# Shaping a minibinder against cellular retinoic acid-binding protein 1

Our target was cellular retinoic acid-binding protein 1, a small carrier of retinoic acid inside cells. Its site combined an exposed, largely hydrophobic stretch of helix with the loops beside it.

The target sequence: MVDAFCATWKLVDSENFDEYMKALGVGFATRQVGNVTKPTVIISQEGDKVVIRTQSTFKNTEIAFKLGEEFDEATADDRNCKSTVTLEEDKLVHVQKWDGKETKFVREIKDGKLIMNLTFEDIHAVRTYEKA

The starting binder, 69 residues long: SLREAYEELTPEEKRTVEENREDVIEQLAEAARNAREAVEEGEISEEEAREFLAELLRFLAKVYPFLFQ

Co-folded model of the target and the binder:
């Protein structure tokens, strides 16, 4: 159920995220923003769409999508992706595709925390959020 | 002056600055430490690090002018 993801979440831990961003080709300055910020992520349902708002000290972003429907996503690191988000066995699976490449974010609720597993090629990163 | 940069912020930006001041300073200090380390590791040049740090200081002067009094 998407309902379990619908909350306000604050980043409390990040593992291997710099290496993940390096593998994607993210430049040094942009990586430092990603490395040092602790964003607030607001996940909500608005009709048949899921909305994910990310708020940080320096930038706010928003995506809105229908589960299973491909959408265009412009990322904070300037990729223009074809993206799909599905709900698979209580996990929210977000796939971004661009230039023949693919990265995946798998979000799950574990012990009341939001765990986001990021993969690109053989690089894995984990970002952990708690309810704000 | 640096105070003028703060006064040019929108009301929302001013609220963000005041509500998150401690976090912003900590985050920018961490970024500065990361830049020094990146020079030592050979990822960026000293010139690239100086330019990055100059941009951080310009941002701080815009957002937190009282830190530069």

At the outset, the binder's second and third helices and the loop between them lay against target F28, A29, R31, Q32 and V36 on the helix, and T37, T57 and F58 in the loops. All the structures and binding effects I'll describe came from computer prediction, with nothing measured at the bench.

A script chose the swaps, always in the binder. Each mutant was built on the best design so far, which I'll call the template, and compared with it.

## The connecting loop and the third helix

I'd call the first mutant, E43Q with I44W, a predicted loser for binding. Binder E43 had formed a salt bridge with target R31, and I44 had rested on target F28. With the charge removed and a bulky ring added, no reliable pose emerged, and either swap could have been responsible.

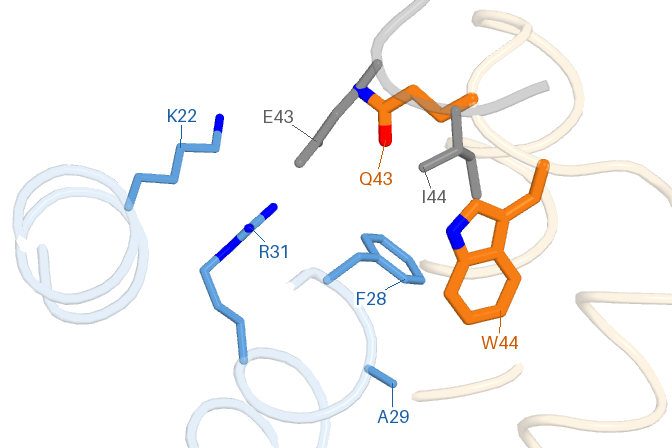
E43Q and I44W laid onto the template's pose near target K22, F28, A29 and R31, with old side chains gray, new ones orange and target residues blue. Only one of the repeated predictions is pictured each time, with dashes for its possible hydrogen bonds; only those that persist from model to model count as bonds in the text.

Next came V63M with F66E, a predicted improvement on the template. Neither position, both in the third helix, touched the target consistently before or after, so the contacts didn't explain the gain. Both swaps were kept.

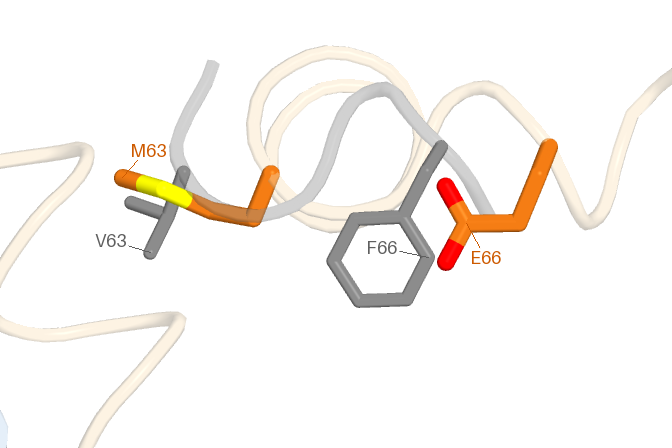
V63M and F66E, with no target residue close enough to draw.

Checked in silico, L56F with K62R looked like a large upgrade. Binder L56 had made no lasting contact, whereas F56 lay against target Q32 and V36, plausibly because the ring reached farther. R62 stayed clear of the target.

The pose also shifted. Binder N34 reached target F28, F59 reached V33, and E41 paired with K22, while binder Q27 let go of T37 and T57, and E30 of V36. This mutant became the template.

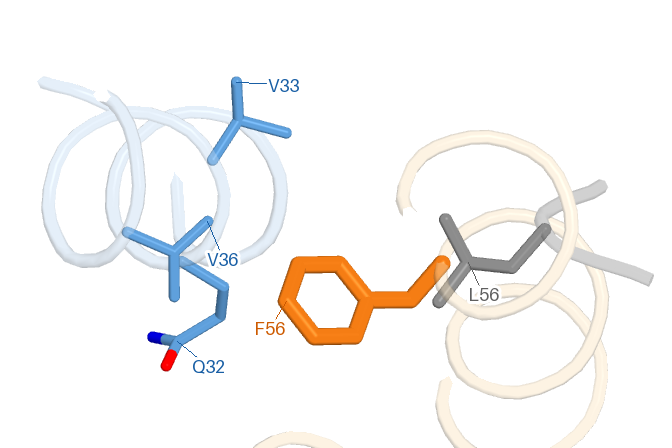
L56F beside target Q32, V33 and V36.

## Around target F28 and R31

With N34S and E43M, predicted binding went down sharply. Binder N34 had touched target F28 and hydrogen-bonded to Q32, and E43 had paired with R31. Serine is shorter and methionine uncharged, so both interactions were probably at risk. The mutant found no dependable pose.

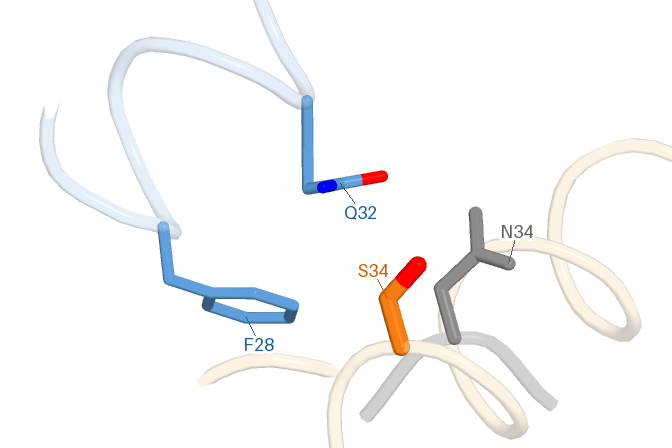
N34S beside target F28 and Q32.

I'd call A38Q with I44M a heavy loser in the prediction. Both binder positions still touched target F28, but the bridge from E43 to R31 disappeared. Perhaps the longer side chains fitted poorly around the ring and displaced the loop.

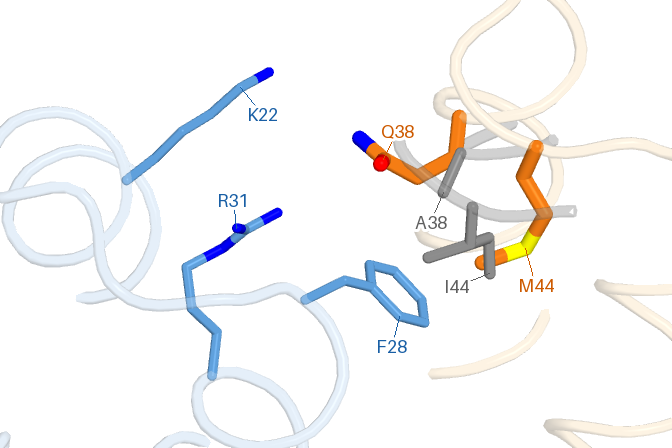
A38Q and I44M near target K22, F28 and R31.

P11E with E43G was a large computed regression from the template. Binder P11 had no regular contact, while glycine at 43 removed the partner of target R31, and the pose again became uncertain. I suspected the lost charge, though removing a proline could also have affected the fold.

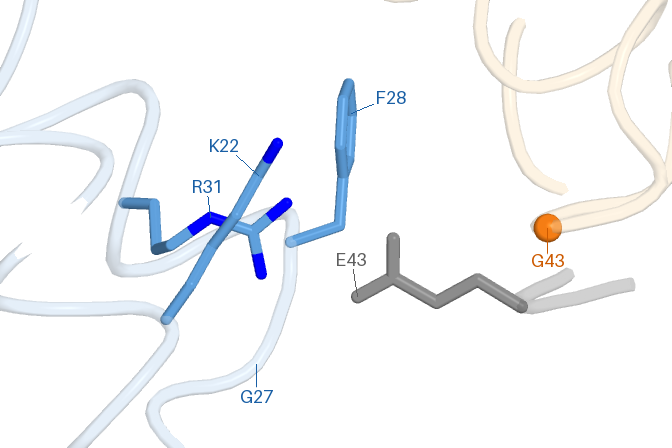
E43G near target K22, G27, F28 and R31.

## The third helix across the site

In silico, F52I with F59Y looked like an upgrade. Binder I52 kept target F28 and A29 but gave up Q32. Where F59 had touched only V33, Y59 also lay against V36, T57 and F58, hydrogen-bonding to T37 and the backbone of F58. Tyrosine offers a ring and a hydroxyl, which plausibly suited this border between greasy helix and polar loop. Both swaps went forward.

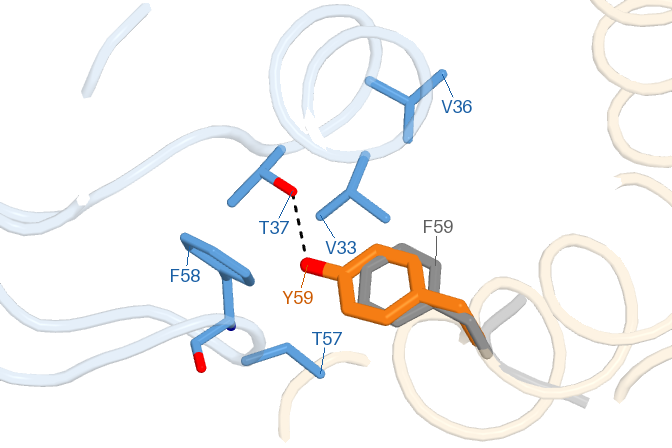
F59Y among target V33, V36, T37, T57 and F58.

For I52E with Y59F, predicted binding went down. Binder E52 retained target F28 but lost A29, and a charge is usually unwelcome on such a nonpolar surface. F59 lost the hydrogen bonds and touched only V33. Binder L67 gained target V36 as M63 lost it.

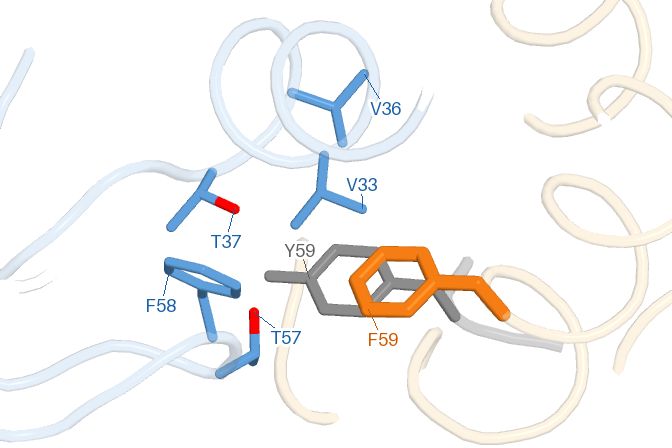
Y59F beside target V33, V36, T37, T57 and F58.

I'd call Q27K with I52F a loser for modelled binding. Binder K27 touched target V36 as glutamine had, and F52 recovered Q32. Farther along, binder L67 and F68 reached target T57 and K38, but Y59 lost V36, T57 and its bond to T37. That looser seating may have outweighed the gains.

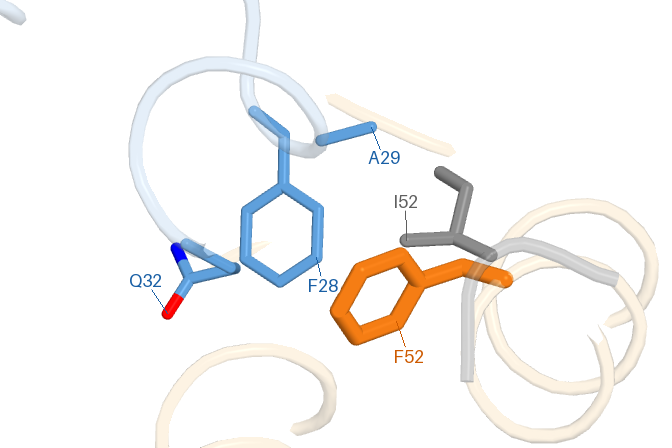
I52F beside target F28, A29 and Q32.

E55F with Y59F came out as a large predicted regression. Binder position 55 made no consistent contact with either side chain. F59 kept target T57 and F58 but lost V33, V36 and the hydrogen bonds, and binder M63 also left V36. The third helix seemed to have lost much of its hold on the target's helix.

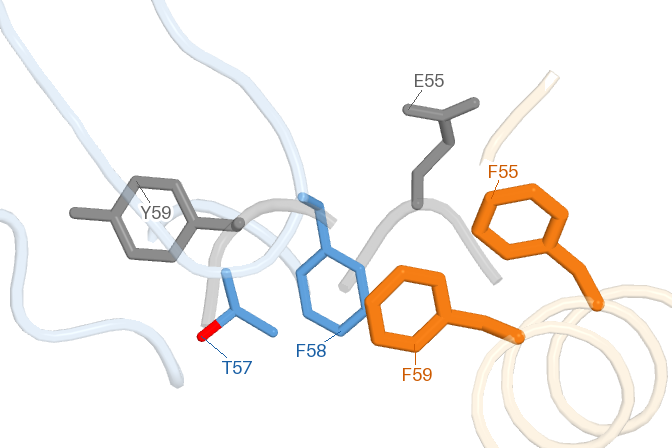
Y59F and E55F near target T57 and F58, with the old binder laid onto the new pose.

Checked computationally, A38D with F56L looked like a major downgrade. Binder D38 still touched target F28 and added salt bridges to K22 and R31, while L56 kept Q32 and V36. But the pose moved: binder E43 lost R31, N34 lost F28, and M63 lost V36, which L60 picked up. Binder E37 paired with target K22 but also approached the like-charged E19. New salt bridges, then, were no guarantee of a better prediction.

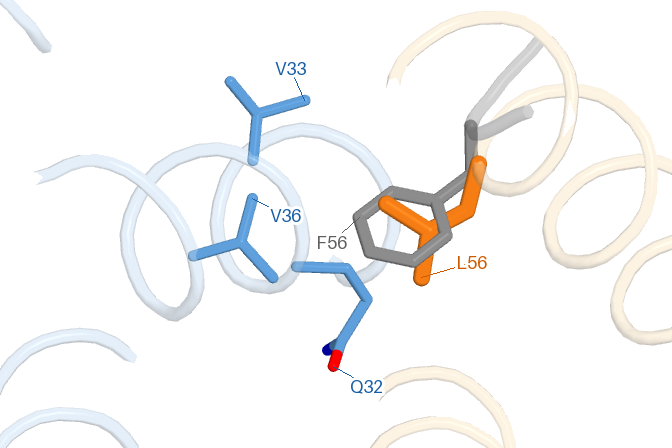
F56L beside target Q32, V33 and V36.

## The binder's tail and the target's loops

With E55F and L67E, predicted binding went up. This time binder F55 settled on target V33. L67 had lacked a stable contact, but E67 hydrogen-bonded to T57 and to the backbones of K38 and T57, while its own backbone bonded to K10. Binder F68 also reached K38. A carboxylate accepts hydrogen bonds well, which may explain its fit against these loops. Both swaps joined the template.

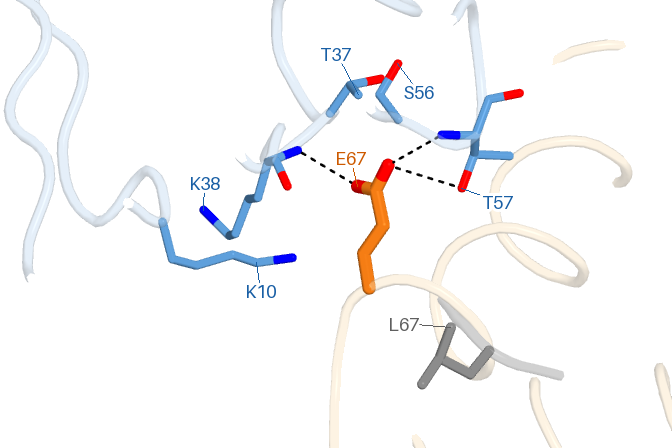
L67E near target K10, T37, K38, S56 and T57, with the old binder laid onto the new pose.

I'd call A38F with E67K a severe loser by prediction. No trustworthy pose remained. A ring at binder 38 may have crowded target F28, where alanine had fitted, and lysine's side chain could not accept the hydrogen bonds that E67 had.

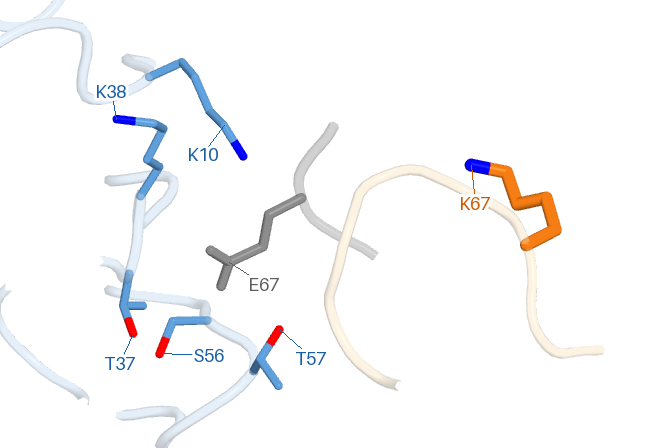
E67K laid onto the template's pose near target K10, T37, K38, S56 and T57.

## Along the target's helix

T16A, Q27K, A31G and I52F together gave a computed improvement on the template. Binder position 16 stayed off the target, K27 kept target V36, and G31 only grazed F28, where alanine had grazed Q32 too. F52 added Q32 to F28 and A29, while binder M63 lost T57.

Q27K and I52F had fared worse earlier, so the difference presumably lay in the accompanying swaps or the changed template. All four were carried forward.

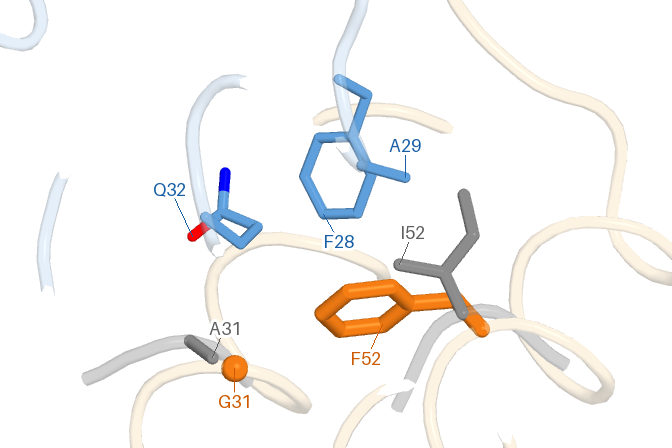
I52F and A31G beside target F28, A29 and Q32.

In silico, F52Y with E66D looked like a downgrade. Binder Y52 touched target F28, A29 and Q32 just as phenylalanine had. Binder E66 had by now acquired a hydrogen bond to target T57, which D66 merely brushed. Aspartate was probably too short, though the added hydroxyl at 52 may also have cost something.

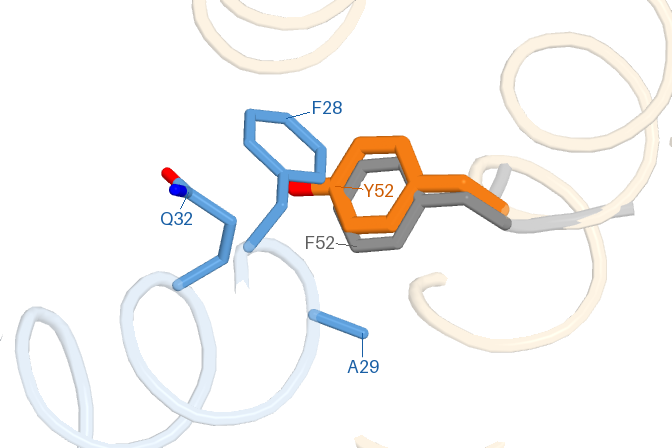
F52Y beside target F28, A29 and Q32.

## Beside target T57 and K38

For Y59F with P65Y, predicted binding stayed about where it was. Binder F59 lost the hydrogen bonds but kept target V33, V36, T57 and F58, and position 65 remained out of contact. Binder M63 regained T57, while E67 lost its bonds to K10 and the loop backbones. Unlike the earlier Y59F mutants, this one preserved the ring's packing, suggesting that packing mattered more than the hydroxyl bonds themselves. The template stood.

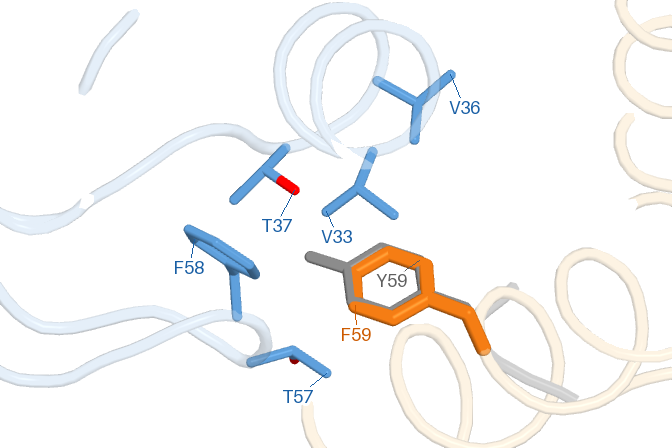
Y59F among target V33, V36, T37, T57 and F58.

I'd call K27E with F68Y roughly neutral for predicted binding. Binder E27 only skimmed target V36, which lysine had rested on. Y68 lay on K38 as phenylalanine had, and binder M63 picked up T57. Both positions seemed tolerant, and neither swap was kept.

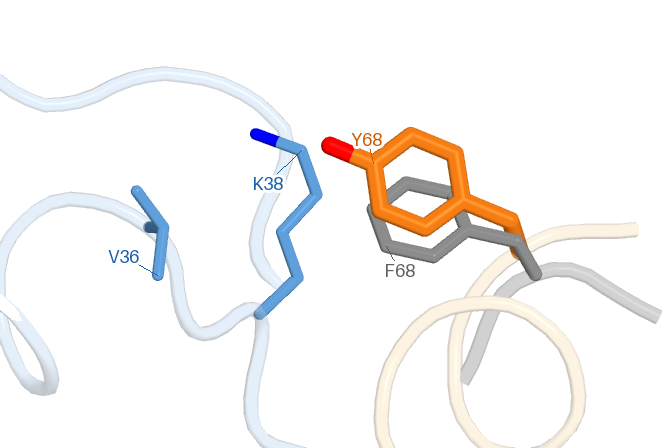
F68Y near target V36 and K38.

E43W with M63E was a steep predicted regression. Binder W43 lost the bridge to target R31 and found no lasting replacement. E63 traded methionine's packing on V36 for hydrogen bonds to T57 and the backbone of K38. Meanwhile binder E41 lost K22, E66 lost its bond to T57, and E67 lost K10. Another acid may have competed with those already at the loops.

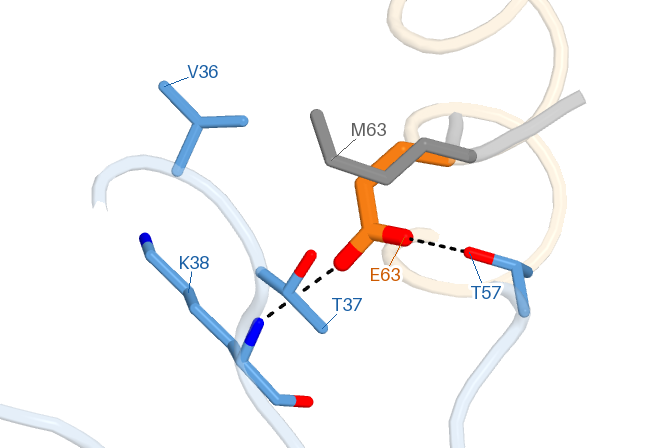
M63E near target V36, T37, K38 and T57.

## The whole interface

The best design was the mutant that brought in T16A, Q27K, A31G and I52F. It also inherited E55F, L56F, F59Y, K62R, V63M, F66E and L67E, with position 52 back at its original phenylalanine. It was predicted to bind far better than the start, with a confidently modelled interface.

Its sequence: SLREAYEELTPEEKRAVEENREDVIEKLAEGARNAREAVEEGEISEEEAREFLAFFLRYLARMYPEEFQ

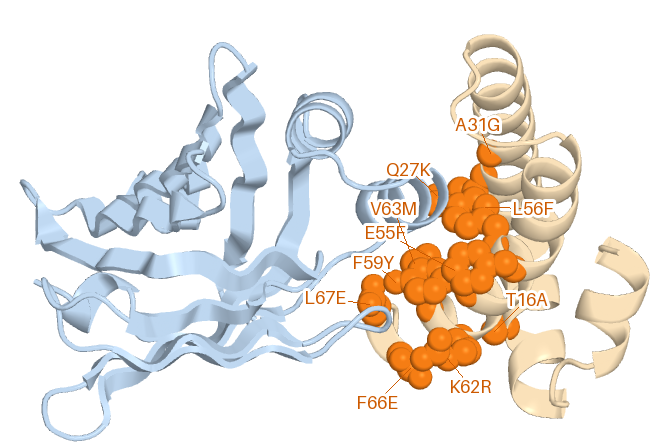
The whole final complex, target pale blue and binder pale orange, with side chains that differ from the start as orange spheres.

So what did this target want? Since swaps always came in groups, my answers are inferences. The predictions favored hydrophobic cover for the target's helix: binder F52 over F28, A29 and Q32, F55 on V33, F56 on Q32 and V36, and M63 on V36. At 59 they favored a well-seated aromatic ring, with tyrosine the safer choice.

Around target F28, they favored a small A38 alongside A35 and I44, with N34 bonding to Q32. Acids suited the edges: binder E41 and E43 facing target K22 and R31, and E66 and E67 hydrogen-bonding at the T57 loop, where R62 also ended up.

The predictions argued against replacing E43 or enlarging A38, since every mutant that did either fared worse. They also cautioned against acids at 52 or 63, a shorter side chain at 66, and a positive charge at 67.